Researcher: A tryptophan flanked by two asparagines stands out on a strand of our target, a membrane protein from Enterobacteriaceae.

The target sequence is MPKRYTDQTYYTGDNGYVLGWVAGYSFSLGSEKFSVTNWNEYEFDRDASYAAGNGGKDGINGAVALWWNATPHLTAGVQYRYADNKLGESFLQDGIIYSIKYLF

The starting nanobody is QVQLQESGGGLVQAGGSLRLSCAASGSTLGIDATGWYRQAPGKEREFVAGIDFDGSTLYADSVKGRFTISRDNAKNTVYLQMNSLKPEDTAVYYCAVVLPGFGPFPKRFRHFPSYWGQGTQVTVSS

Numbering runs sequentially along each chain, without an antibody scheme. What kind of evidence do we have?

Modeller: Every structure and binding effect here is computed, and none is an experimental finding. Each mutant is compared with the parent, meaning the best design so far.

Researcher: What does Phe53→Val/His111→Ala do to the nanobody?

Modeller: These positions lie in CDR2 and CDR3. The starting design has no reliable placement on the target, so its residues have no known partners. The mutant scores below it and is also unplaced, leaving no contacts to explain why.

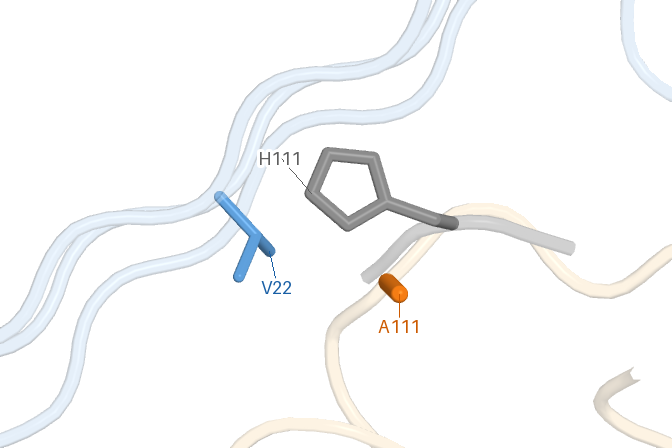
His111→Ala near target Val22, with the old binder laid onto the new pose; old side chains are gray, new ones orange and target residues blue. Each close-up shows one of several predicted models, with close polar atoms joined by dashes; some don't hold up in repeat predictions, and the text doesn't count them.

Researcher: And Lys107→Arg/His111→Asn, both in CDR3?

Modeller: This keeps a positive charge and exchanges a ring for an amide. It is predicted to bind worse, and its position remains uncertain.

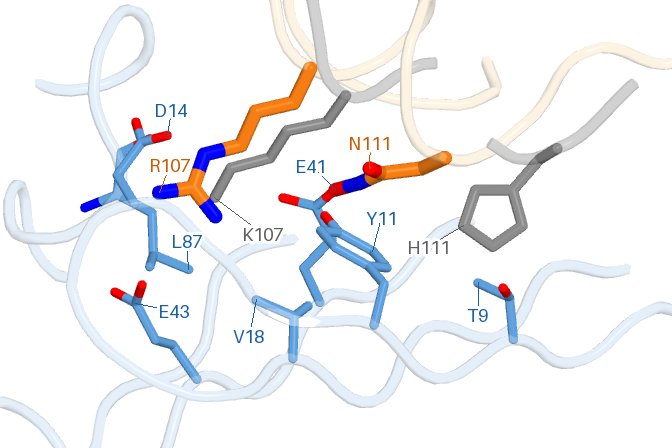
Lys107→Arg/His111→Asn with target residues including Thr9, Tyr11 and Glu41.

Researcher: Phe53→Ile/Arg110→Leu puts aliphatic side chains in CDR2 and CDR3. How does it fare?

Modeller: The calculation disfavors it. An aromatic ring and a charge go together, and without a trustworthy complex I can blame neither.

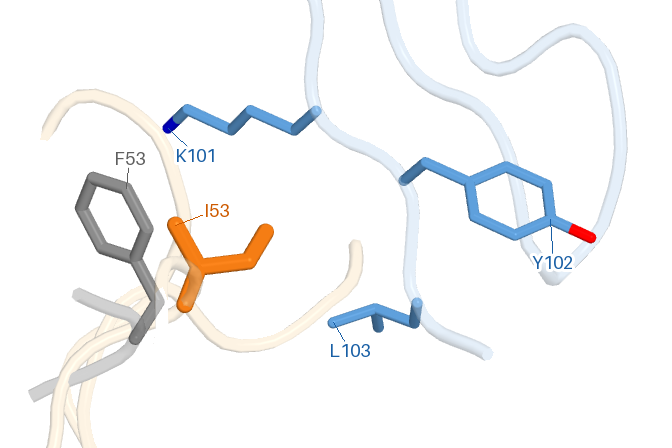
Phe53→Ile with target Lys101, Tyr102 and Leu103.

Researcher: What about Pro100→Met/Phe102→Glu?

Modeller: CDR3 gives up a rigid proline and gains an acid in place of a ring. The result is a poorer predicted binder, still without a defined interface.

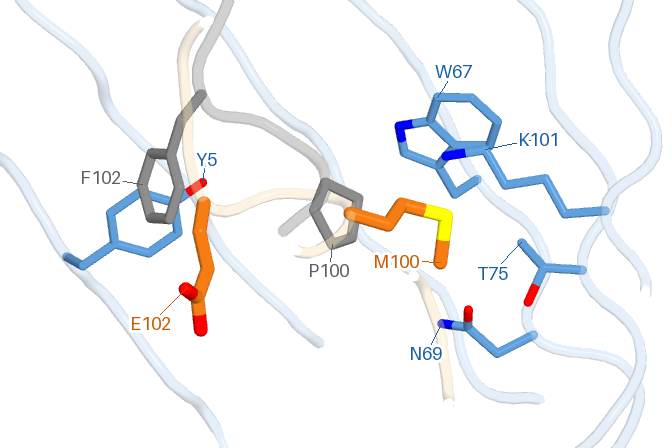
Pro100→Met/Phe102→Glu near target Tyr5, Trp67 and Lys101, with the old binder laid onto the new pose.

Researcher: Does Gly101→Gln/Arg110→Phe change the picture?

Modeller: Both are CDR3 replacements, and the mutant scores below the parent. Losing glycine may restrict the loop, but I have no dependable contacts to check that against.

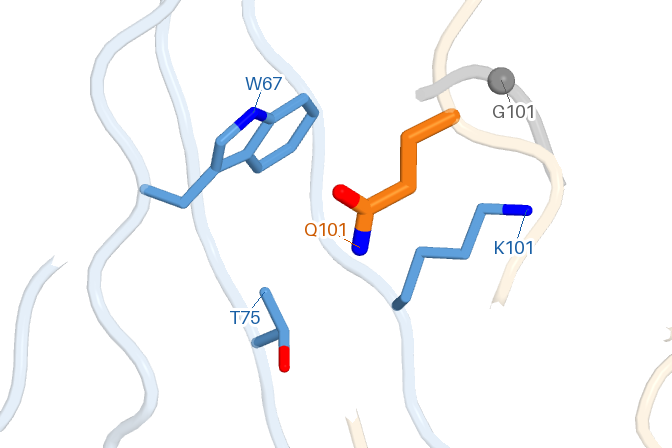
Gly101→Gln near target Trp67, Thr75 and Lys101, with the old binder laid onto the new pose.

Researcher: And Gly103→Ser alone?

Modeller: This small addition to CDR3 is disfavored, and the placement stays unresolved. The loop may need a backbone shape that glycine adopts most easily.

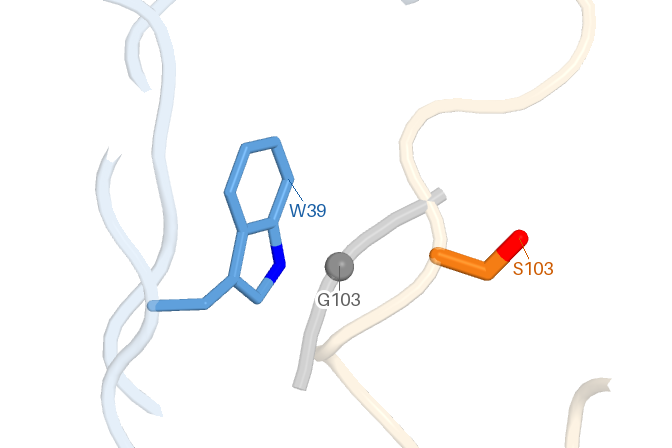
Gly103→Ser beside target Trp39.

Researcher: What happens with Phe102→Met?

Modeller: The old CDR3 ring has no assignable partner. This mutant is predicted to bind better and becomes the parent. A credible complex emerges, with Met102 lying against target Met1, Tyr5, Val22, Ala23 and Thr37. A flexible, nonpolar chain probably fits this largely hydrophobic patch better than a rigid ring, and the earlier glutamate would be a poor chemical match.

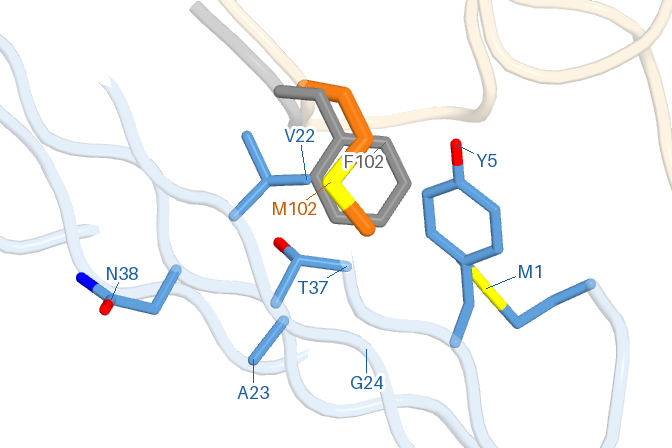
Phe102→Met among target Met1, Tyr5, Val22, Ala23 and Thr37.

Researcher: From that parent, what does Leu99→Arg do?

Modeller: Leu99, in CDR3, rests on target Met1, Pro2 and Tyr5. The mutant scores far below the parent and no longer settles convincingly on the target. A long, charged side chain presumably suits that nonpolar surface poorly.

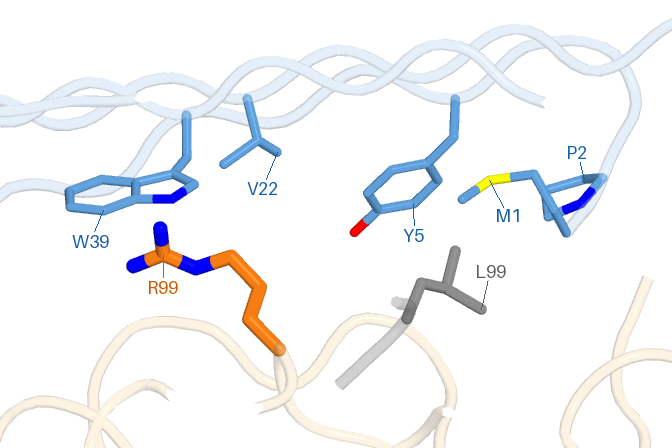
Leu99→Arg near target Met1, Pro2 and Tyr5, with the mutant laid onto the parent's pose.

Researcher: And Asp32→Asn/Phe112→Leu?

Modeller: Asp32, in CDR1, forms a salt bridge with target Lys101, while Phe112, in CDR3, contacts target Val22 and Glu41. Predicted binding is much worse, and the placement becomes unreliable. Losing either the charge pair or the flat ring could account for it.

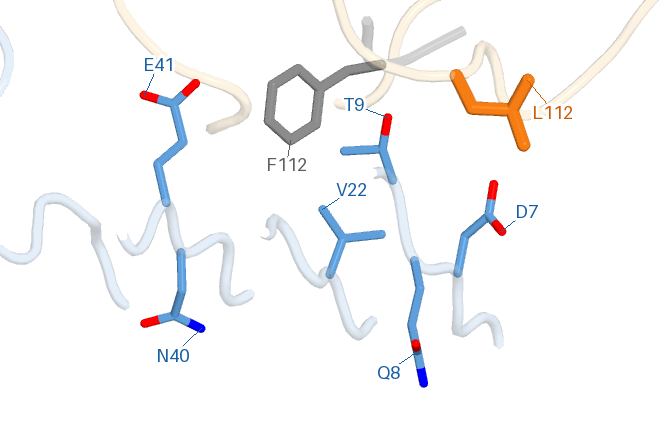
Phe112→Leu near target Thr9, Val22 and Glu41, with the mutant laid onto the parent's pose.

Researcher: How does Pro104→Leu compare?

Modeller: This CDR3 proline sits against target Trp39 and Glu41. The calculation strongly disfavors the replacement and finds no clear binding arrangement. Proline likely both holds the loop's shape and offers a compact surface to the tryptophan.

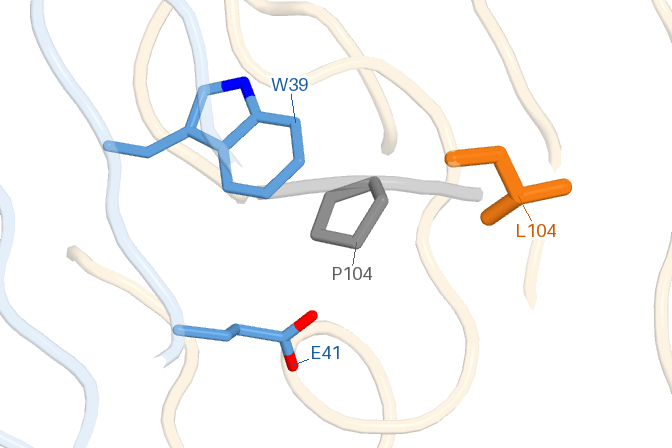
Pro104→Leu near target Trp39 and Glu41, with the mutant laid onto the parent's pose.

Researcher: What about its neighbor, with Gly103→Ile?

Modeller: Gly103 only grazes target Trp39. The mutant is a much poorer predicted binder, with no secure placement. Together with the serine result, this suggests that the position needs glycine's small size or backbone freedom.

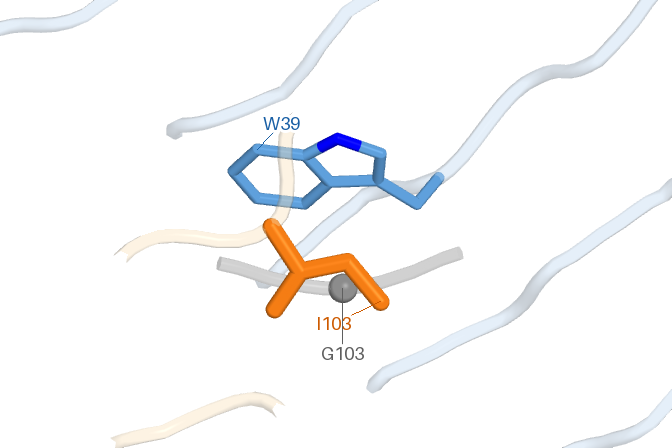
Gly103→Ile near target Trp39, with the mutant laid onto the parent's pose.

Researcher: And Phe112→Gln?

Modeller: This removes the ring lying on target Val22 and Glu41. It scores far below the parent, and the interface is no longer defined. An amide could in principle hydrogen-bond to the glutamate, but apparently cannot replace the aromatic surface.

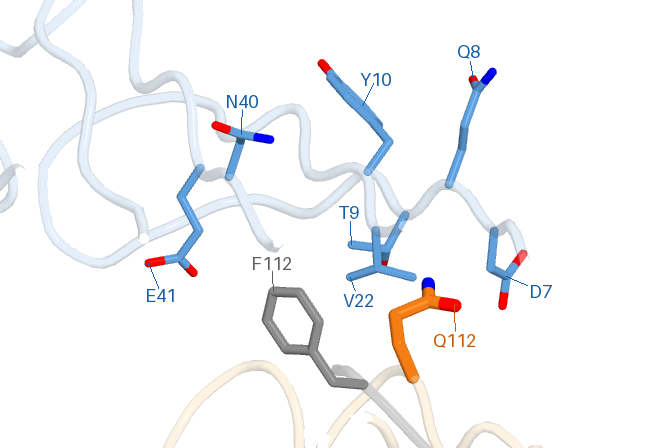
Phe112→Gln near target Thr9, Val22 and Glu41, with the mutant laid onto the parent's pose.

Researcher: What comes of Thr28→Met/Phe53→Leu?

Modeller: Thr28, in CDR1, has no consistent partner, whereas Phe53 leans on target Lys101 and Leu103. The pair is predicted to bind worse and leaves the placement in doubt. Valine, isoleucine and leucine at 53 all appear in disfavored mutants, hinting that the ring matters, though each comes with a second replacement.

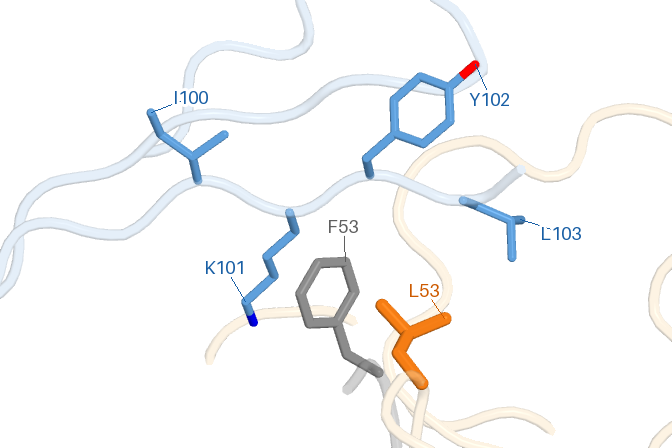
Phe53→Leu with target Ile100, Lys101, Tyr102 and Leu103.

Researcher: And Phe112→Tyr?

Modeller: This adds a hydroxyl to the ring over target Val22 and Glu41. The calculation favors it, making it the new parent. Tyr112 keeps both contacts, reaches target Thr9 and hydrogen-bonds to target Glu41. It probably succeeds by adding a polar partner while keeping the aromatic face that leucine and glutamine lack.

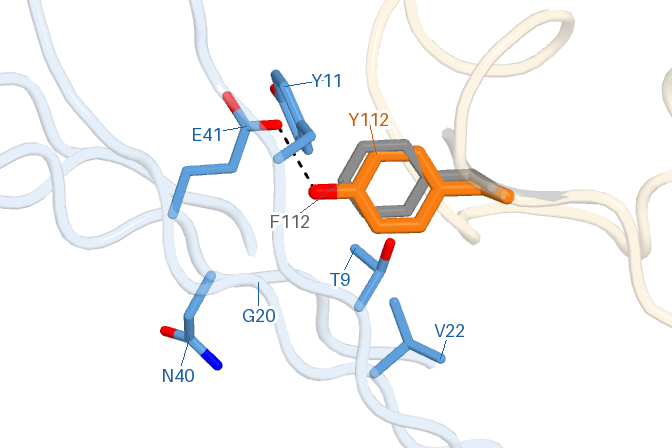
Phe112→Tyr with target Thr9, Tyr11, Val22 and Glu41.

Researcher: What does Pro100→Leu/Ser114→Ala do?

Modeller: Both are in CDR3. Pro100 touches target Met1, and Ser114 both contacts and hydrogen-bonds to target Tyr5. The mutant scores above the parent, so both replacements carry forward. Leu100 lies against target Trp67, Thr75 and Lys101, while Ala114 stays on target Tyr5 without the hydrogen bond. Binder Leu29 also gains contact with target Asn69, and binder Tyr115 with target Pro2.

The added nonpolar contact may outweigh the lost bond, but neither replacement is isolated. The earlier methionine at 100 settles nothing, since it came with glutamate at 102.

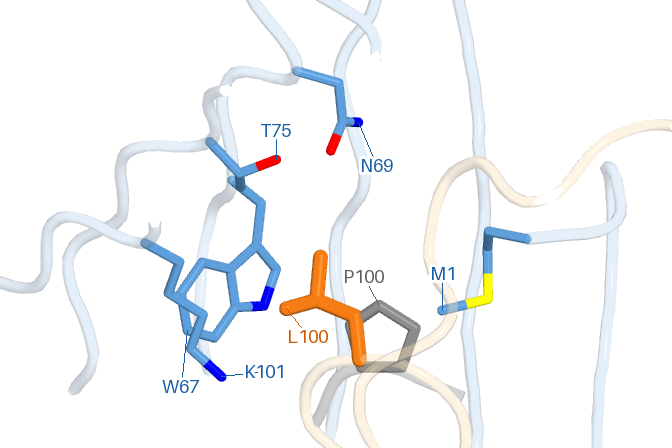
Pro100→Leu with target Met1, Trp67, Thr75 and Lys101.

Researcher: How about Gly101→Tyr?

Modeller: Binder Gly101 brushes target Thr37, Asn38, Trp39 and Trp67. The replacement is heavily disfavored, and I cannot trust its contacts. The loop probably passes too close to the strands here to fit a large side chain.

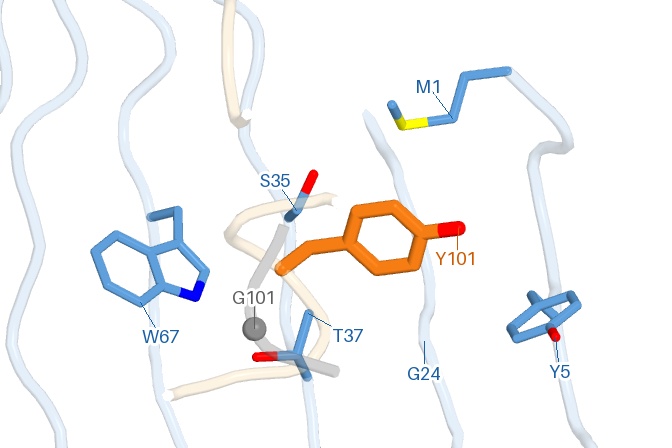
Gly101→Tyr with target residues including Tyr5, Thr37 and Trp67.

Researcher: And Leu29→His/Gly101→Phe?

Modeller: Leu29, in CDR1, contacts target Lys33 and Asn69 and shares a backbone hydrogen bond with target Met1. Gly101 skims the strands as before. This is a far poorer predicted binder, with no reliable placement. Crowding at 101 would fit the tyrosine and glutamine mutants too, so the histidine's own effect is unknown.

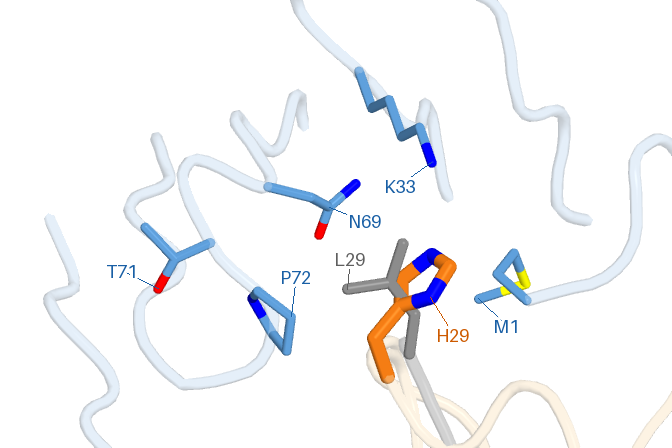
Leu29→His near target Met1, Lys33 and Asn69, with the mutant laid onto the parent's pose.

Researcher: What does Leu58→Asp do?

Modeller: Leu58, in CDR2, makes no lasting contact with the target. The mutant scores about level with the parent, which stays. Asp58 has no steady partner either, which probably explains the tolerance. Elsewhere, binder His111 gains a backbone hydrogen bond to target Thr9, and binder Lys107 loses its salt bridge with target Glu41.

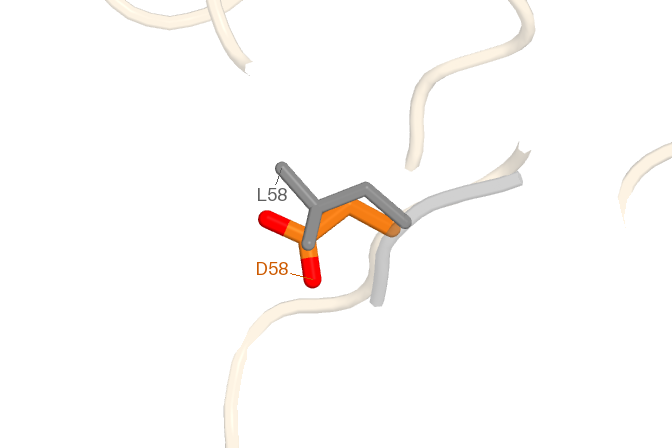
Leu58→Asp, with no target residue close enough to be drawn.

Researcher: Which design is best overall?

Modeller: The one carrying Pro100→Leu/Phe102→Met/Phe112→Tyr/Ser114→Ala. It is predicted to bind far better than the start, although its interface is only moderately certain.

Its sequence is QVQLQESGGGLVQAGGSLRLSCAASGSTLGIDATGWYRQAPGKEREFVAGIDFDGSTLYADSVKGRFTISRDNAKNTVYLQMNSLKPEDTAVYYCAVVLLGMGPFPKRFRHYPAYWGQGTQVTVSS

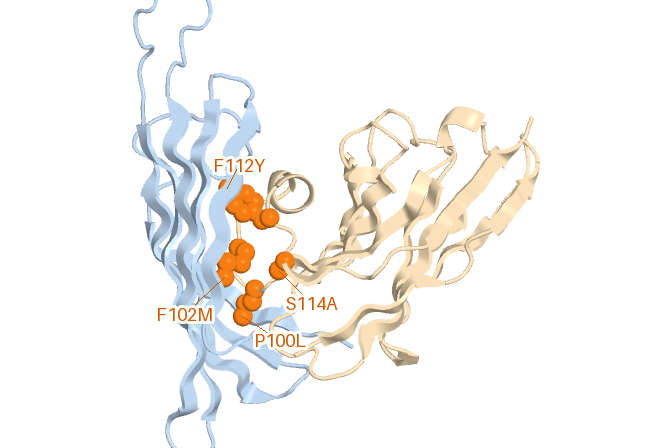
The whole final complex, with the target pale blue, the binder pale orange and side chains that differ from the start as orange spheres.

Researcher: So what does this target want from a binder?

Modeller: The predictions favor a largely nonpolar CDR3 spread across its strands and amino terminus. That means leucine at binder position 99 against target Met1, Pro2 and Tyr5, flexible methionine at 102 by target Val22, and proline at 104 on target Trp39. At 112 they favor a ring, preferably tyrosine, whose hydroxyl can reach target Glu41. Leucine at 100, against target Trp67, and alanine at 114 are favored as a pair.

Around that core, binder Asp32 and Phe53 meet target Lys101, and binder Lys107 pairs with target Glu41. These look worth keeping, though none is changed alone. The predictions argue against replacing the binder's glycines at 101 and 103, putting arginine at 99, or giving up the rings at 104 and 112.